Target, an archaeal Roadblock/LAMTOR2 domain-containing protein (possibly a single domain of it): MIDMDEIIAYKLANDVAAMENVLACYILEDGEVIHVEEKKDFNDMAVISTALIAELCEEYESARLKFSSFKAVIVRYGDSDVVIFFEKNTPYATVISGVMEIISEVSL

Starting design, a 76-residue minibinder: NEEPQIIEIIIFFKKRPSEKFSKKEIISLLPRLVKKGIQAGKSEKDKKQKRLGAKILRFFGGSEEFQKTLKEVLAQ

Co-folded model of the target and the binder:
Amino acid sequence: MIDMDEIIAYKLANDVAAMENVLACYILEDGEVIHVEEKKDFNDMAVISTALIAELCEEYESARLKFSSFKAVIVRYGDSDVVIFFEKNTPYATVISGVMEIISEVSL
Amino acid sequence: NEEPQIIEIIIFFKKRPSEKFSKKEIISLLPRLVKKGIQAGKSEKDKKQKRLGAKILRFFGGSEEFQKTLKEVLAQ
Repeated sequence: MIDMDEIIAYKLANDVAAMENVLACYILEDGEVIHVEEKKDFNDMAVISTALIAELCEEYESARLKFSSFKAVIVRYGDSDVVIFFEKNTPYATVISGVMEIISEVSL
Repeated sequence: NEEPQIIEIIIFFKKRPSEKFSKKEIISLLPRLVKKGIQAGKSEKDKKQKRLGAKILRFFGGSEEFQKTLKEVLAQ
């Protein structure tokens, strides 16, 4: 029997990764990648990024990360971190709006 | 290929103002995570910390600024 959380995580990662200009979507739990949909490999950076934020604060709702060649957003979803890597020329607001819409849809 | 550099992080909280962290602040934090991995023992949590340190070294080890800070942190 497939865990309902696994089905949600799979659909969430797939739908986010399909968004225009998104390069990868990683879902992490306790600092470990549990799901990935990617056009480019950001596995190590997803792990490093969540660990950096964990060192900076005990709790947060979201984070925006600017890198020299791409951008990322991290959104808390339950006990998981949803880490999205996307093209540098894409506004954070566009990605965040799309992710929150998908989260709303998969949470119903 | 150019190694990616972290330029800034902005963290958003539910009950308090967002916080912005510059490249300089982030560079000072990364070597501390490496040090934790070097000093970690053999438990499963410690193995995670070691793997994290190794990932950081792989991505940032070529940066002179990072190496300078790492040397300073390890000397403490």

The site combines a target strand, E61 to F67, with a neighbouring helix. Binder strand 1, I7 to F12, pairs with that strand through backbone hydrogen bonds. Side chains from strand 1 and the binder's first two helices cover the target helix's hydrophobic face, including I48, L52 and L56. Around this patch, binder K36 forms a salt bridge with target E55, binder K48 with target E32, and binder K55 and R58 with target D44.

All structures and binding changes here are computed predictions, not measurements. Each mutant is built on the incumbent, the best design so far, and compared with it.

## Mutant 1

Predicted binding, given I7L, F13W and R16Y, drops sharply. In the loop after strand 1, binder F13 lies against target C57, E59 and Y60; tryptophan keeps only C57, and binder I11 also loses target Y60. Binder L7 preserves the old strand contacts, while position 16 has little contact to lose. The bulkier ring may fit poorly, but its effect cannot be separated from the other edits. The starting design stays.

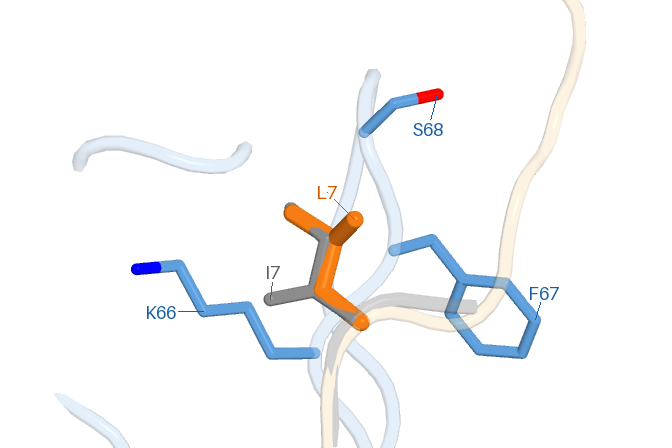
Binder edit I7L, with the old side chain in gray, the new one in orange, and target K66, F67 and S68 in blue. Dashes in these pictures mark polar contacts in a single prediction; only those that persist from model to model count as bonds in the text.

## Mutant 2

The E3D, E8M, L52R mutant is expected to bind less avidly than the incumbent. Binder position 3 remains peripheral, and M8 adds packing against target K66. On binder helix 2, R52 keeps target A51 but loses I48. Putting a charge where leucine covers a hydrophobic surface is a plausible cost. None of the edits is kept.

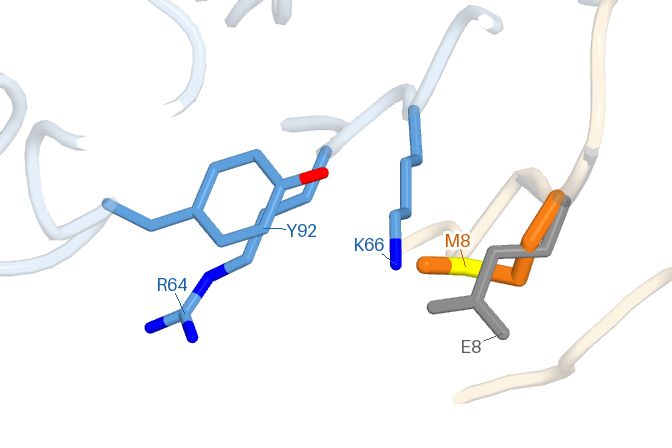
Binder edit E8M beside target R64, K66 and Y92.

## Mutant 3

Flag on Q5E, K36P and L52A: predicted affinity loss. Binder E5 preserves the hydrogen bonds to target S68. Proline at binder 36 removes the salt bridge to target E55 and may strain helix 1, while the small A52 only grazes target V47, I48 and A51. Binder K48 also lets go of target D30 and E32. Either helix edit could be responsible, and the set is dropped.

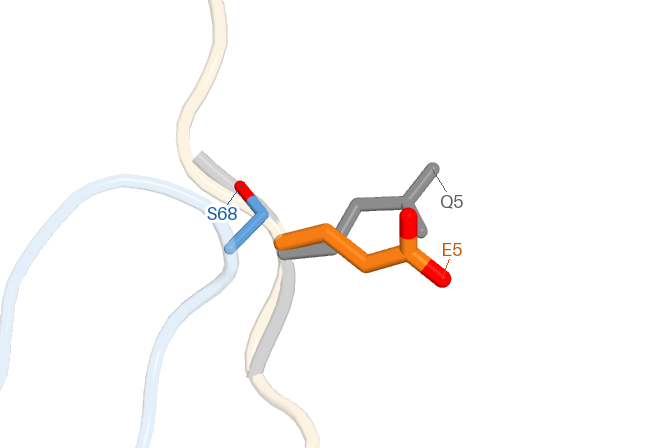
Binder edit Q5E beside target S68.

## Mutant 4

Computed for I6L, I9M and I11Q: much weaker binding. Binder I6 normally touches target F67, while I9 and I11 cover target L52, I53, L56, C57, Y60 and L65 between them. The replacements give up this packing and make backbone hydrogen bonds to target S68, K66 and R64, previously partners of their neighbours. This suggests that the strand slips out of register without its isoleucines. The incumbent stands.

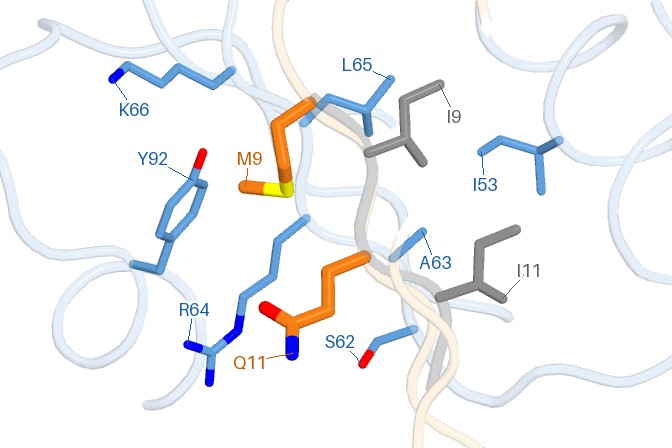
Binder edits I11Q and I9M with target I53, S62 to K66, and Y92.

## Mutant 5

One would expect the E2K, Q5E, F13P variant to bind about as tightly as the incumbent. Binder position 2 makes no lasting contact either way, and E5 still bonds to target S68. Binder P13 touches only target C57, but neighbouring K14 gains packing and a backbone hydrogen bond with target E59. That may offset the missing ring, a compensation not seen with F13W. The edits are not carried forward.

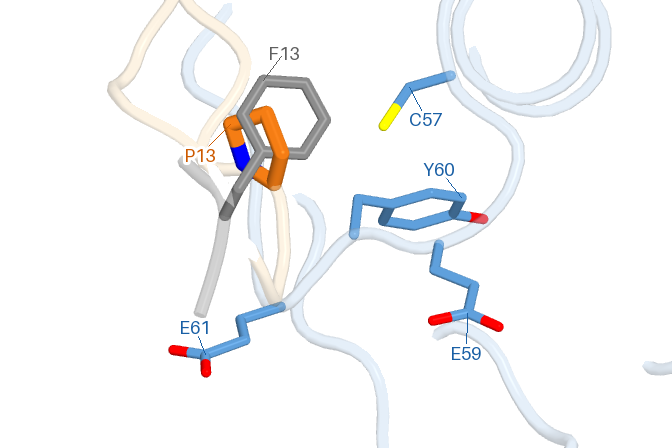
Binder edit F13P near target C57, E59, Y60 and E61.

## Mutant 6

With L29V alone, predicted binding rises. On binder helix 1, leucine rests on target L56, whereas valine meets target L52 and E55. Binder R32 gains a salt bridge to target E55, and binder L33 reaches target A51. The shorter side chain seems to let the two helices settle together more closely. This mutant becomes the incumbent.

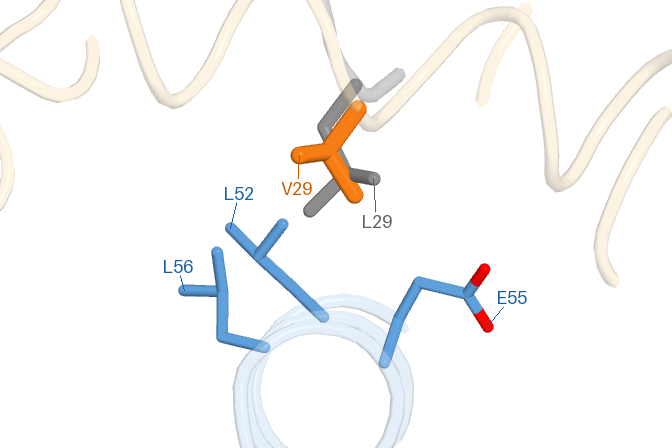
Binder edit L29V with target L52, E55 and L56.

## Mutant 7

The E3H, I6R, I10D mutant is predicted to bind less avidly than the incumbent. Binder position 3 loses only a glancing contact, but R6 leaves target F67 and D10 loses the backbone hydrogen bond to target R64. Binder Q5 and I7 lose their backbone pairing too. Aspartate is a poor strand former, which may outweigh any attraction to the nearby arginine. All three edits are discarded.

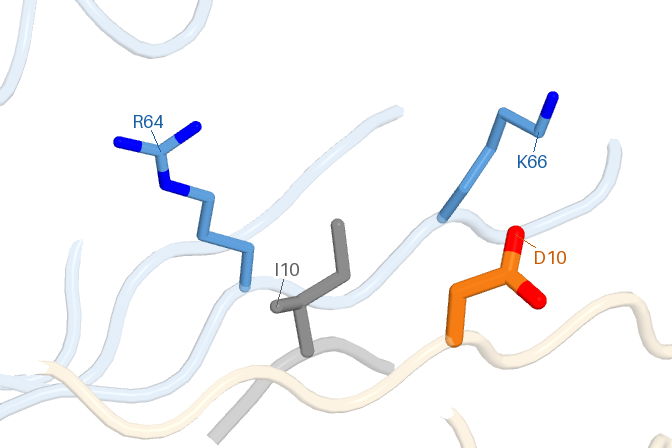
Binder edit I10D near target R64 and K66, with the old binder superimposed on the new pose.

## Mutant 8

Flag on Q5P, F12N and L33M: predicted affinity gain. Binder P5 keeps backbone pairing with target S68 and adds contact with M45. At the end of strand 1, binder N12 retains its backbone bonds and trades aromatic packing for a hydrogen bond to target R64, a reasonable match for a polar surface. Flexible M33 on binder helix 1 adds target L52 to A51 and E55, although binder R32 loses its salt bridge. Credit cannot be divided, and all three edits join the incumbent.

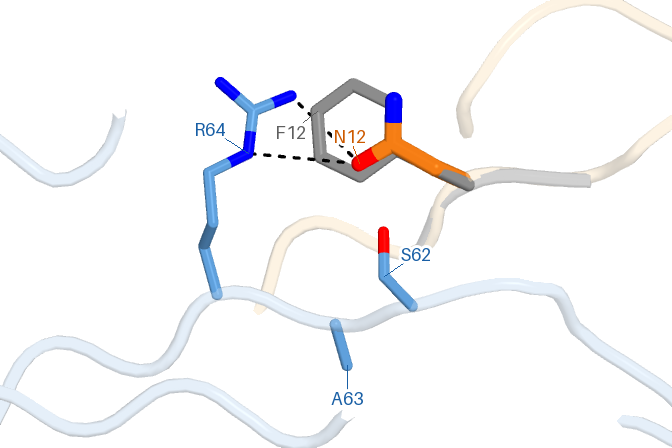
Binder edit F12N beside target S62, A63 and R64.

## Mutant 9

Computed for K48R, L52N and I56M: much weaker binding. All three sit on binder helix 2. R48 preserves the links to target D30 and E32, and M56 still touches target I48. Binder N52, however, loses target I48 and only brushes V47 and A51. A polar amide facing this hydrophobic patch is the likeliest problem, though it is not tested alone. The incumbent is unchanged.

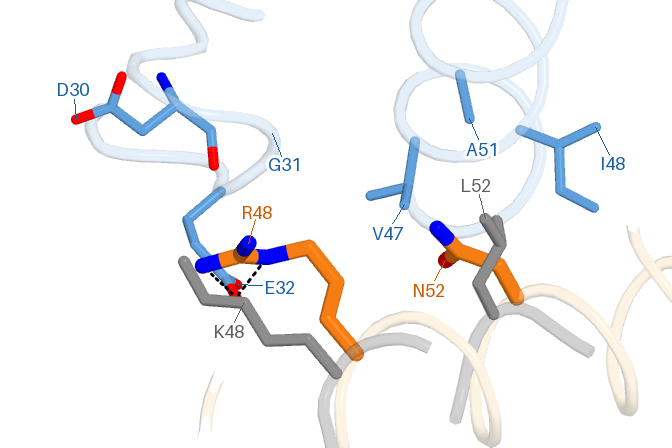
Binder edits K48R and L52N with target D30, G31, E32, V47, I48 and A51.

## Mutant 10

One would expect the K55F variant to bind far more weakly than the incumbent. This lysine on binder helix 2 does two jobs: its chain lies along target D44, V47 and I48, and its charged tip pairs with D44. Phenylalanine keeps the packing partners but cannot form the salt bridge, so the charge appears to matter greatly here. Lysine stays.

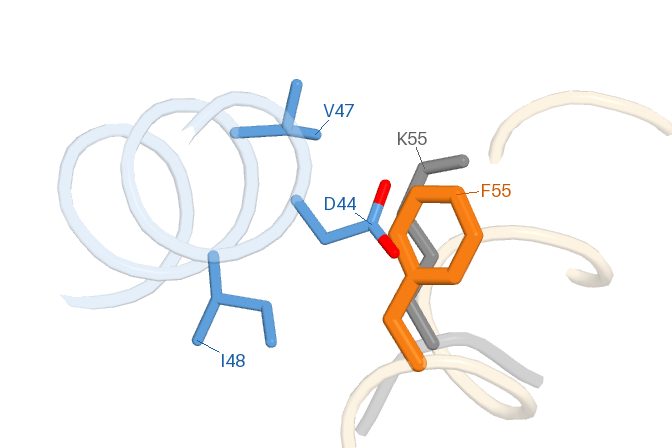
Binder edit K55F against target D44, V47 and I48.

## Mutant 11

Modelled binding, given P4F, P5E and F21Y, rises. Binder P4 has no stable contact in the incumbent, whereas F4 nestles against target F42, M45 and F70, a cluster well suited to an aromatic ring. Binder E5 gives up target M45 and adds a hydrogen bond to S68, while Y21 stays on target L56. Binder E2 and E3 also engage, with E3 forming a salt bridge to target K40. A better anchored N-terminal loop probably explains the gain, and all three edits are kept.

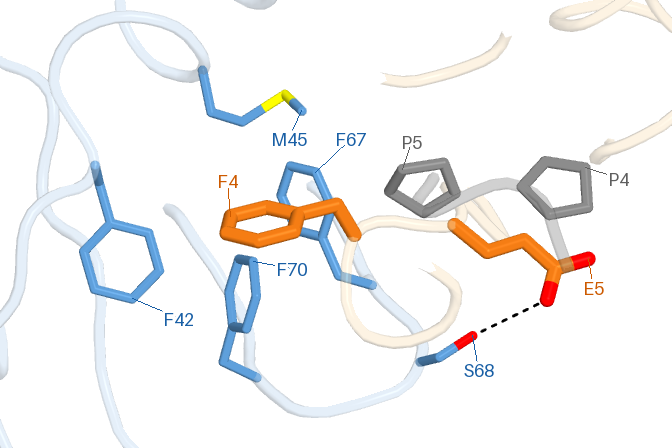
Binder edits P5E and P4F with target F42, M45, F67, S68 and F70.

## Mutant 12

The I9W, I26W, L52V mutant is expected to bind far less avidly than the incumbent. Both tryptophans touch more of the target: binder W9 adds target S49 and F67, and W26 on helix 1 presses on target L52 and L56. Yet binder I6 loses target F67, binder I11 loses target L56, and binder V52 falls short of target I48. The large rings may displace neighbours that already fit. The mutant is set aside.

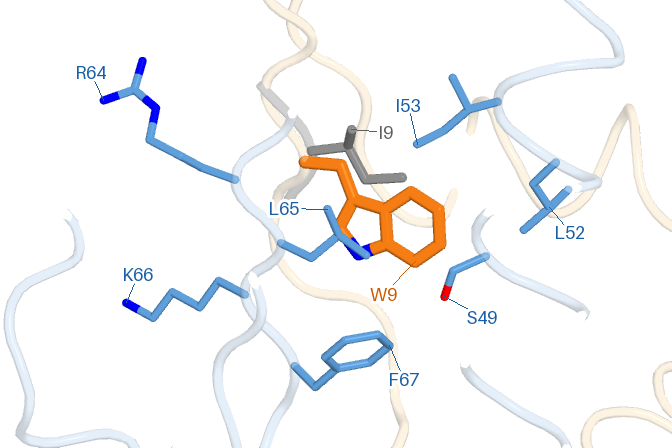
Binder edit I9W among target S49, L52, I53, L65 and F67.

## Mutant 13

Flag on E5S, N12T and F59L: predicted affinity loss. Binder S5 and T12 preserve backbone pairing, but the additional hydrogen bonds disappear, to target S68 from the former and to target S62 and R64 from the latter. On binder helix 2, L59 still meets target D44, M45 and I48. Lost polar contacts or a smaller hydrophobic side chain could each contribute. Nothing is carried forward.

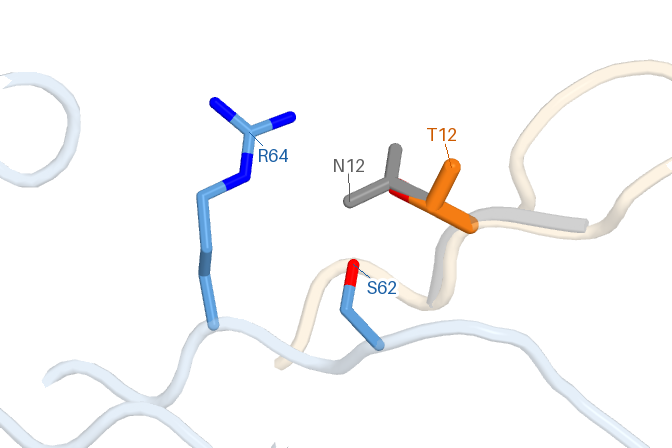
Binder edit N12T beside target S62 and R64.

## Mutant 14

Computed for Y21F: essentially unaltered binding. Either ring on binder strand 2 rests against target L56, so the hydroxyl appears dispensable. This reversion also suggests that the gain in mutant 11 comes from the edits at binder positions 4 and 5. The incumbent keeps Y21.

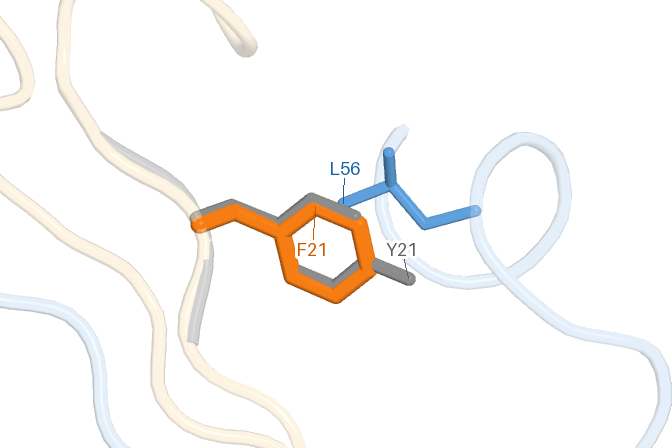
Binder edit Y21F against target L56.

## Mutant 15

One would expect the I56H variant to bind far more weakly than the incumbent. Histidine on binder helix 2 still touches target I48, but it offers a flat, polar ring in place of a branched hydrocarbon. Binder V29 and L30 both lose target L52, suggesting that a poor fit here also disturbs helix 1. Isoleucine is retained.

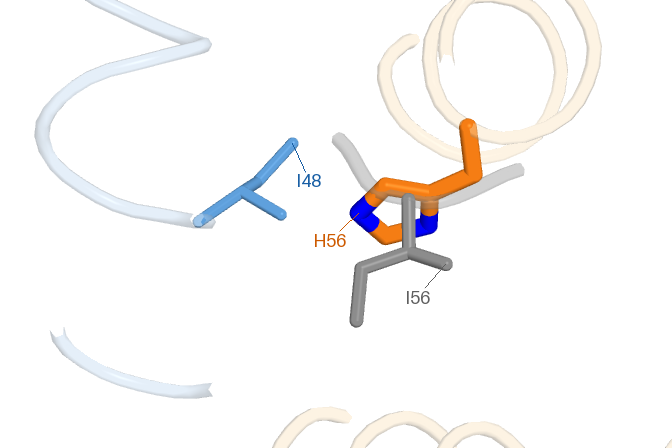
Binder edit I56H against target I48.

## Mutant 16

Predicted binding, given I6G, K36R and K48E, drops steeply. Binder R36 maintains the salt bridge to target E55. Binder G6 has no side chain to lay on target F67, and binder E48 replaces a salt bridge to target E32 with two negative charges close together. Binder E3 and F4 also lose their respective links to target K40 and F42. Repulsion and a looser loop are both plausible causes, and the edits are rejected.

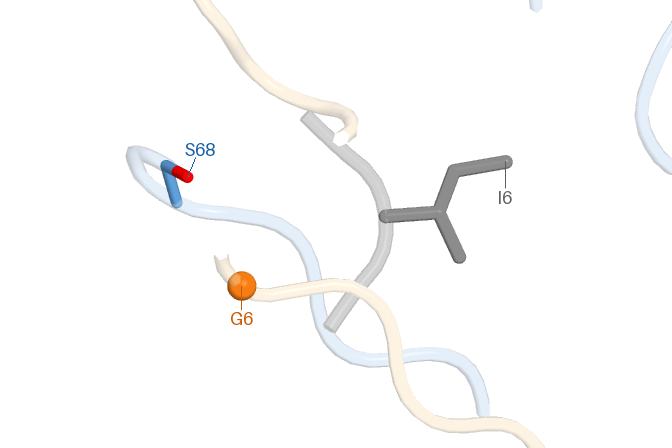
Binder edit I6G near target S68, with the old binder superimposed on the new pose.

## The resulting design

The best design overall is mutant 11: NEEFEIIEIIINFKKRPSEKYSKKEIISVLPRMVKKGIQAGKSEKDKKQKRLGAKILRFFGGSEEFQKTLKEVLAQ

Relative to the start, it carries P4F, Q5E, F12N, F21Y, L29V and L33M. Its predicted binding is far better, and its interface is modelled with confidence.

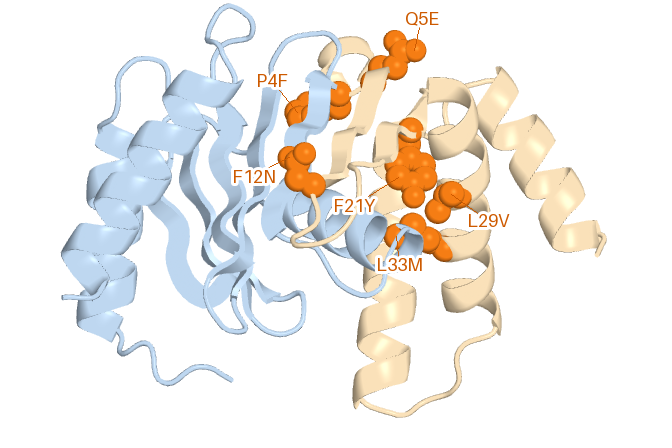
The final complex, with the target in pale blue, the binder in pale orange, and side chains that differ from the start as orange spheres.

## What this target wants

The predictions favor a binder strand held in register along target E61 to S68, with isoleucines at binder 6, 9 and 11 supplying hydrophobic packing. They also favor an aromatic residue at binder 4 for target F42, M45 and F70, and hydrogen-bonding side chains at binder 5 and 12. These preferences come from combined edits, as do the warnings against aspartate at binder 10 and tryptophan at binder 9, 13 or 26.

Against the target helix, the favored side chains are hydrophobic and closely fitted: valine at binder 29, methionine or leucine at 33, leucine at 52, isoleucine at 56, and either phenylalanine or tyrosine at 21. Every replacement of binder L52 loosens contact with target I48 and accompanies weaker predicted binding, although none is tried alone.

At the acidic rim, the predictions favor positive charge, most clearly binder K55 opposite target D44, and more tentatively binder 36 and 48 opposite target E55 and E32. They argue against removing or reversing these charges, placing polar groups at binder 52 or 56, and adding bulk at the expense of existing packing.